# Side-chain choices in a minibinder against a Clostridium gasigenes DUF3284 protein

Target, a DUF3284 domain-containing protein: MSKFKETKSFDYPIEDVFKGFIKITKREFPKFNEKNPIGIKHSRVVKDNGNRKLKMLMEITKFEKNKVYEITSKINNDRYISRYTFNKVNEEKTTVMLEEEQHVKDFMSKIVVIIQSFLGTNKIKKKITRMSTGVTEEIELMKSKMEKNAKKY

Starting minibinder, 77 residues: ESEEEIEELEEMASQLESLRAAFVYSFGFDPDEVTPENVARELGPKVAGFPIARRALEELLKSLQELIEAEEAIDAA

Co-folded model of the target and the binder:
């Protein structure tokens, strides 16, 4: 129903960007399996007021090394899709596109999505910026470990 | 309470769950912060220059308040 996208550039090879990204995001899935991650699910309680719990079912719905990572979250009859697409610009530069889709059937939830459409993509910009910062930090940590090991005689 | 009244209350609870999730995913709210007061504070200034969005928010706040009151009534019983 509604779709938003934002793109971020990284001054790193695509393999490094994807590896850093997966290292961060796999923590959200306790059962993450790099061998066959598609279909891995995690149910998360996002609100608990003592009498009721708000639960979301999250599932990895697309995974291709150095290409795509997609999570679909479901509640009742509504679906929320976050998709990261990785593109190689050259051997030292990568772009990552975050697409978010809201497929809502509840009437009031549709109104929320309409309001978001008028206000633009500020939430998704913040999300990809935080991801960009985290991925960059992870890549630099991996490089630091490799440099430290290489200096040991 | 009648079966029809129980089904209506369950539907209202489901609607509230869906609505909270929509605010979480669309605007990044903490689920506990999805209240008429917090939503109005966060989104009210942002929609002020867009009459259609402002009216949509006003209707949404009314519905959110009604659903929360229904939840509170169920919890009190």

The site combined a largely hydrophobic helical stretch of the target, from F107 to L119, with strands and loops carrying K47, R52, L54, M56 and Y80. Binder helix 1 touched both regions, while helix 3 lay mainly along the hydrophobic stretch. Below, residues belong to the binder unless marked as the target's. Every structure was modelled, and every effect came from rating the modelled interface, not from measurement.

## Helix 1 and its neighbours

Round 1 changed A to F at position 22 and F to Y at position 27, and came out behind the start in the prediction. A22 had sat against target S109 and V112, and F27 against target V112, I115, Q116 and L119. Crowding or added polarity may have hurt, but the variant could not be placed reliably.

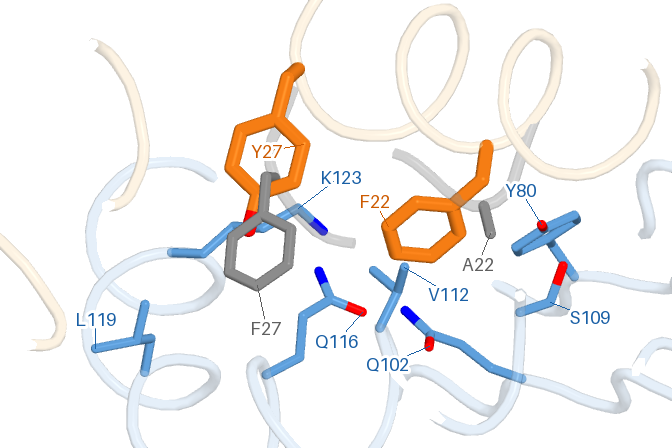
A to F at 22 and F to Y at 27 near target Y80, V112 and Q116, with old side chains gray, new ones orange and target residues blue. Dashes in these pictures mark polar contacts in a single prediction; the text counts only contacts that most of the models share.

Round 2, S to K at position 26, gave far lower predicted affinity. The serine had hydrogen-bonded to target Q116. No dependable model of the complex emerged, though a long, charged lysine plausibly fitted poorly there.

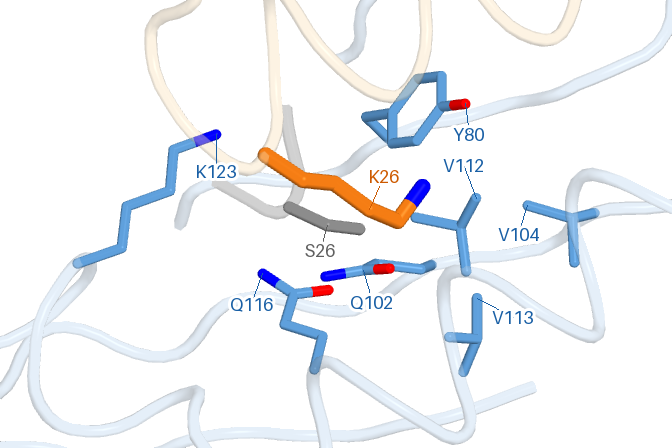
S to K at 26, with target Q102, Q116 and K123.

Round 3 paired Q to Y at position 15 with K to V at position 46, and heavily underperformed in silico. Q15 had only grazed target D106, while K46, in helix 2, had rested on target L119. The new binding geometry was uncertain, leaving the cause open.

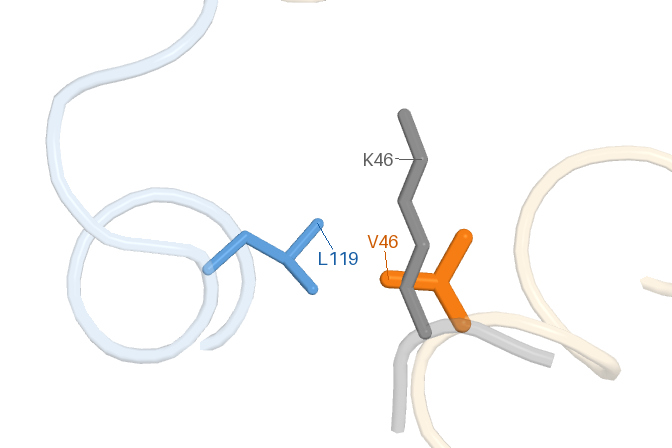
K to V at 46, beside target L119.

Round 4 changed E to D at position 17 and L to M at position 57, and was predicted to bind better. The shorter acid stayed against target L54 and gained a salt bridge to target R52, perhaps by placing its charge more suitably. M57 met target I115 as leucine had, and D75 gained a hydrogen bond to target N49. Both substitutions entered the running best.

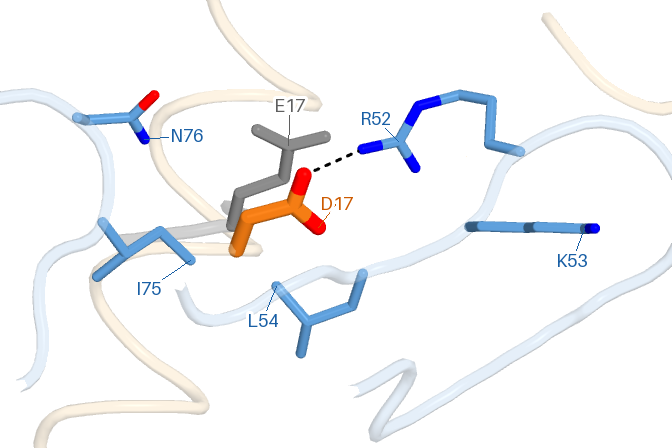
E to D at 17, with target R52, L54 and N76.

## Around target M108 and the strands

In round 5, S to G at position 63 had a positive predicted effect and was kept. Serine had leaned on target M108, whereas glycine hardly reached it, so the contacts did not explain the gain.

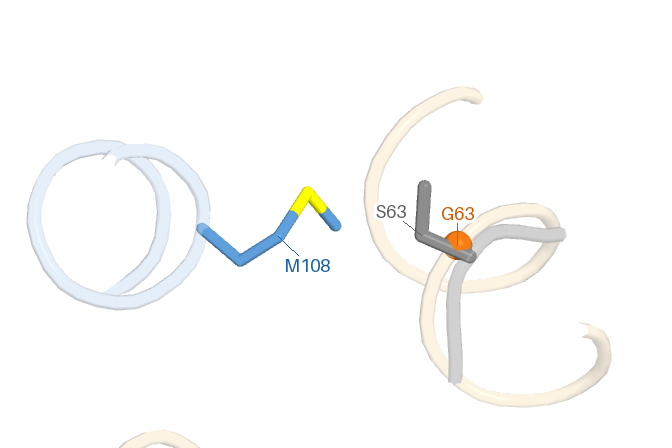
S to G at 63, beside target M108.

Round 6 combined P to A at position 31 with E to F at position 59, and came out ahead in the prediction. A31 retained proline's contacts with target V46 and K47. E59 had merely brushed target M108, but F59 nestled against target F107, M108 and I111. An aromatic ring should suit that greasy patch better than a carboxylate, although neither substitution was tested alone. Both were carried forward.

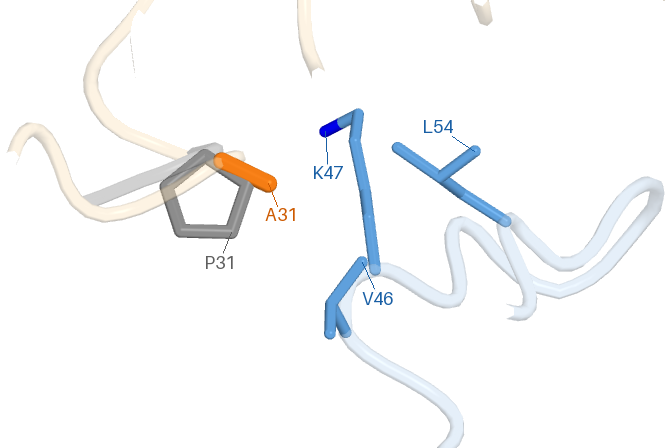
P to A at 31, with target V46, K47 and L54.

Round 7 introduced A to W at position 21 and D to S at position 75, and was predicted to bind worse than the running best. Tryptophan kept alanine's contacts with target M56 and I75, reached target V46 and L54, and hydrogen-bonded to the backbone of target K55. However, S75 lost aspartate's hydrogen bonds to target N49 and N51, and R20, Y25 and A31 each lost some packing. Those losses may have outweighed the added surface.

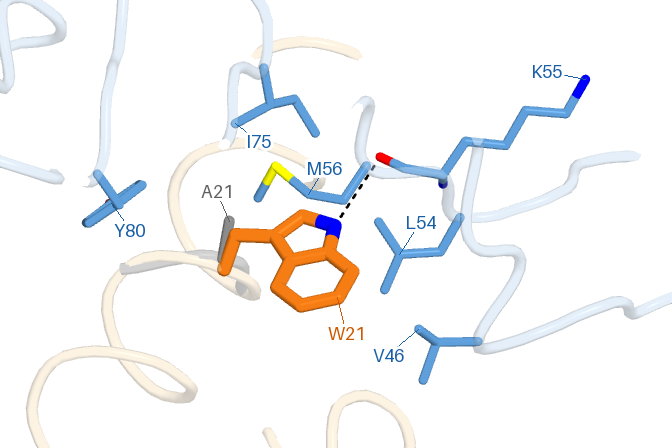
A to W at 21, with target L54, K55, M56 and I75.

## The hydrophobic helix and the surface around target Y80

Round 8, F to M at position 50 with I to Y at position 52, left predicted affinity about level, and neither was kept. M50 stayed on target L119 but gave up target F118, which Y52 touched as isoleucine had. This edge seemed to accept different hydrophobic shapes.

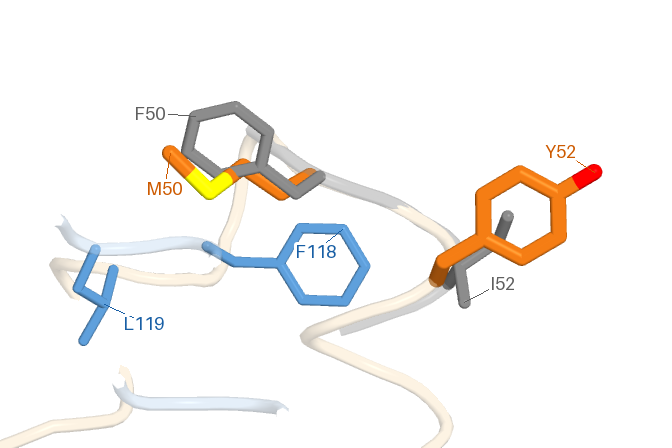
F to M at 50 and I to Y at 52, with target F118 and L119.

Round 9 changed Y to R at position 25 and K to E at position 46, and fell far behind in the prediction. Y25 had lain against target M56, S73 and Y80, hydrogen-bonding to target S73 and, through its backbone, target K123. Arginine lost those bonds and brought positive charge near target K127, a likely repulsion. A22 also lost its backbone hydrogen bond to target Y80. E46 still touched target L119, but its share of the drop was unknown.

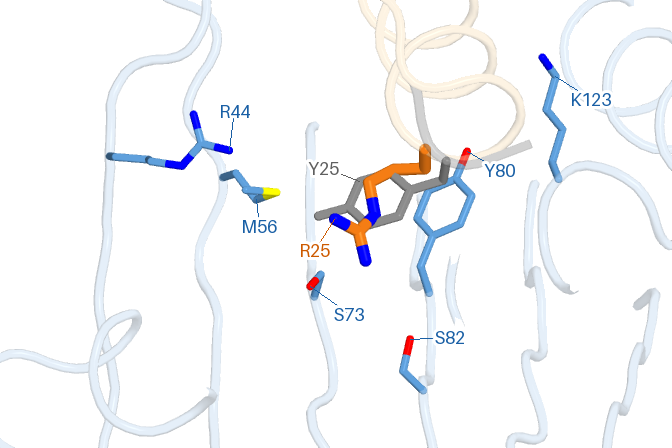
Y to R at 25, with target M56, S73 and Y80.

Round 10 brought I to V at position 52 and L to Y at position 60, with a strongly negative predicted effect. I52 had contacted target F118, and L60 had fitted among target M108, I111 and V112. Tyrosine may have been too bulky or polar there, but there was no trustworthy complex to inspect.

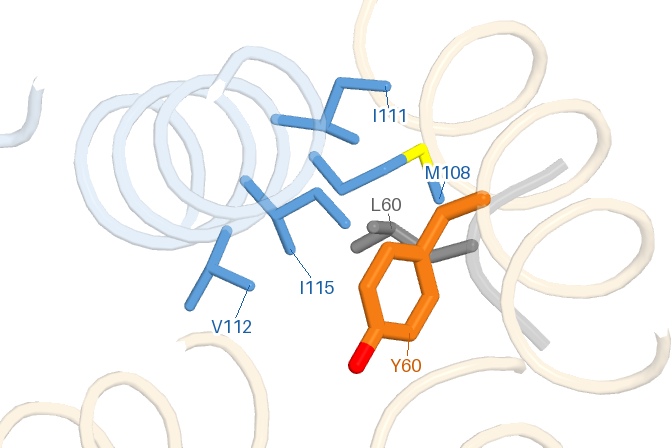
L to Y at 60, with target M108, I111 and V112.

In round 11, A to I at position 21 plus F to M at position 59 roughly tied with the running best in silico and was not adopted. Isoleucine added packing against target V46, L54 and Y80, while methionine kept target F107 and I111 but lost target M108. Both changes may have been neutral, or they may have cancelled.

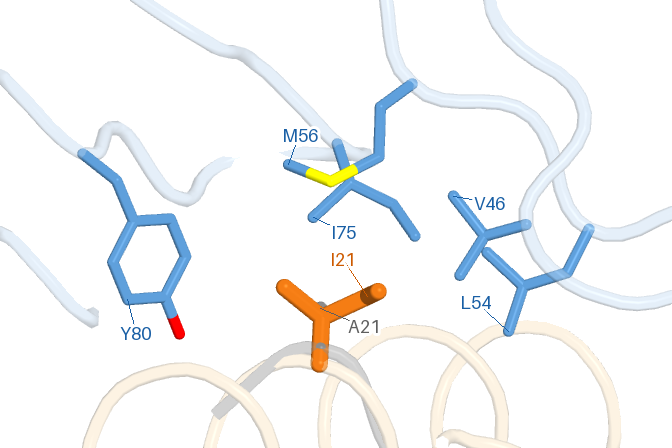
A to I at 21, with target V46, M56, I75 and Y80.

Round 12, M to L at position 57, made no appreciable difference to predicted affinity, so M57 stayed. Either side chain rested on target I115. This reversion suggested that D17 had supplied the gain in round 4.

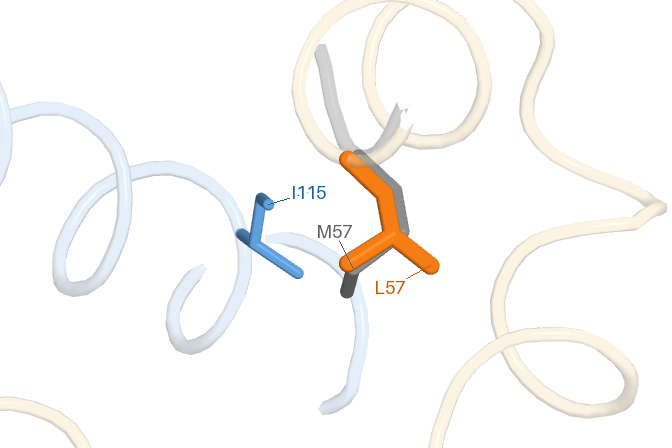
M to L at 57, beside target I115.

## Around target Q116 and K47

Round 13 changed F to Y at position 27 and F to L at position 59, and was predicted to bind far worse. Y27 hydrogen-bonded to the target backbone at V112 and Q116, but lost phenylalanine's packing against target I115 and L119. L59 no longer reached target M108. The new polar contacts apparently did not repay the lost hydrophobic ones.

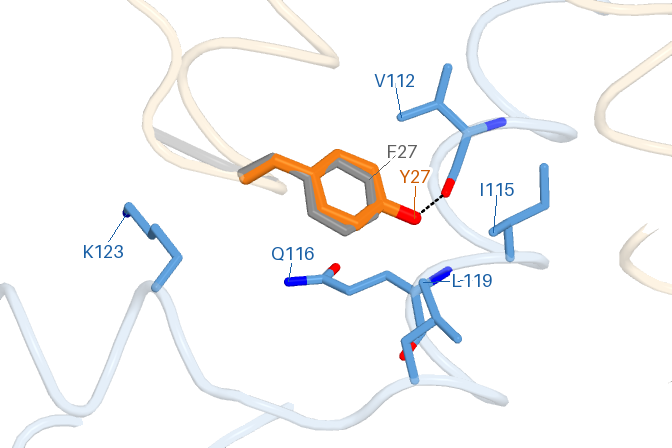
F to Y at 27, with target V112, I115, Q116 and L119.

Round 14, D to W at position 32 with F to L at position 59, underperformed in silico. Tryptophan traded a salt bridge to target K47 for glancing contact, and leucine only skimmed the patch that F59 had covered. Either could have contributed.

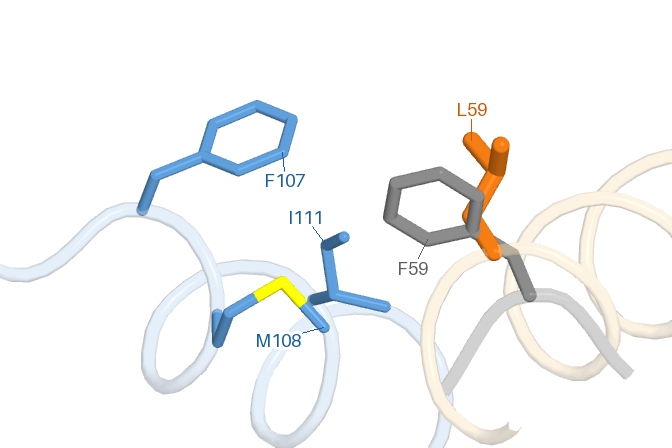
F to L at 59, with target F107, M108 and I111.

Round 15 paired A to Y at position 13 with D to H at position 32, and came out about even in the prediction, leaving the running best unchanged. Y13 lay against target R52, which alanine had scarcely touched, and H32 contacted target K47 without the salt bridge. That bridge therefore looked replaceable, at least alongside Y13.

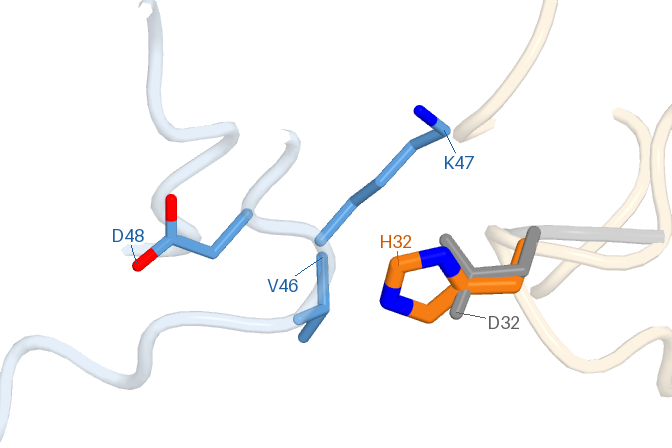
D to H at 32, with target V46, K47 and D48.

Round 16 changed F to E at position 27 and L to W at position 64, and predicted affinity was far lower. E27 kept only target Q116, abandoning target V112, I115 and L119, while W64 remained as marginal to target M108 as leucine had been. A charge on that hydrophobic surface was the likelier problem, though it was not isolated.

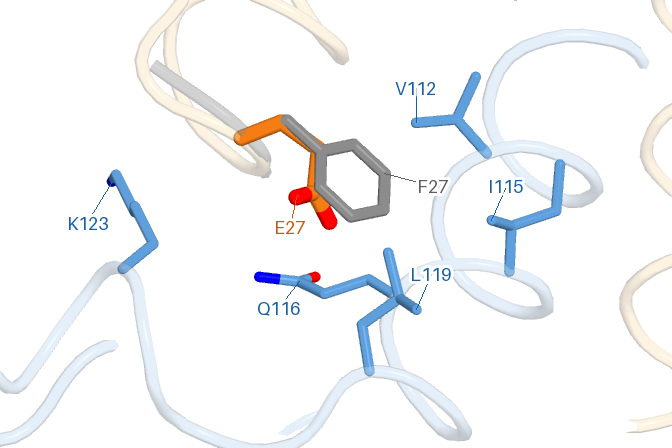
F to E at 27, with target V112, I115, Q116 and L119.

## The whole interface

The overall best was the round 6 design, predicted to bind far better than the start. It carried E to D at position 17, P to A at 31, L to M at 57, E to F at 59 and S to G at 63.

Its sequence: ESEEEIEELEEMASQLDSLRAAFVYSFGFDADEVTPENVARELGPKVAGFPIARRAMEFLLKGLQELIEAEEAIDAA

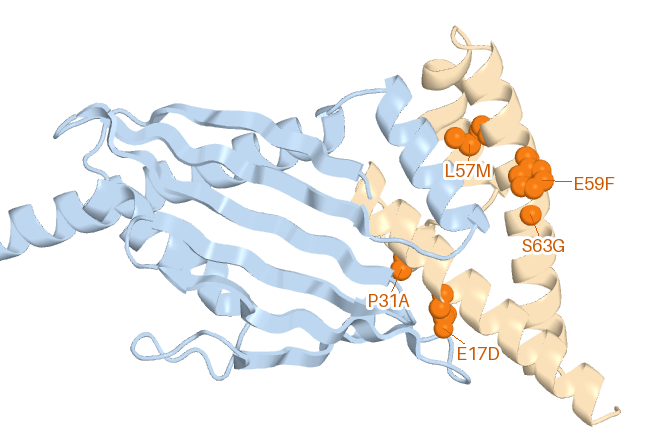
The final complex, with the target pale blue, the binder pale orange and side chains differing from the start as orange spheres.

The predictions favored hydrophobic cover for the target's helical stretch: phenylalanine at 27 and 59, leucine at 60, and either leucine or methionine at 57. Along helix 1, they favored a short acid at 17 facing target R52, small residues at 22 and 26, and a tyrosine at 25 that both packed and hydrogen-bonded. Glycine was preferred over serine at 63 for unclear reasons, while positions 13, 21, 32, 50 and 52 allowed some variation.

The predictions argued against lysine at 26 and, on evidence from paired substitutions only, against arginine at 25, polar or charged groups at 27, and bulky rings at 22 or 60. Extra contacts alone did not reliably improve predicted binding.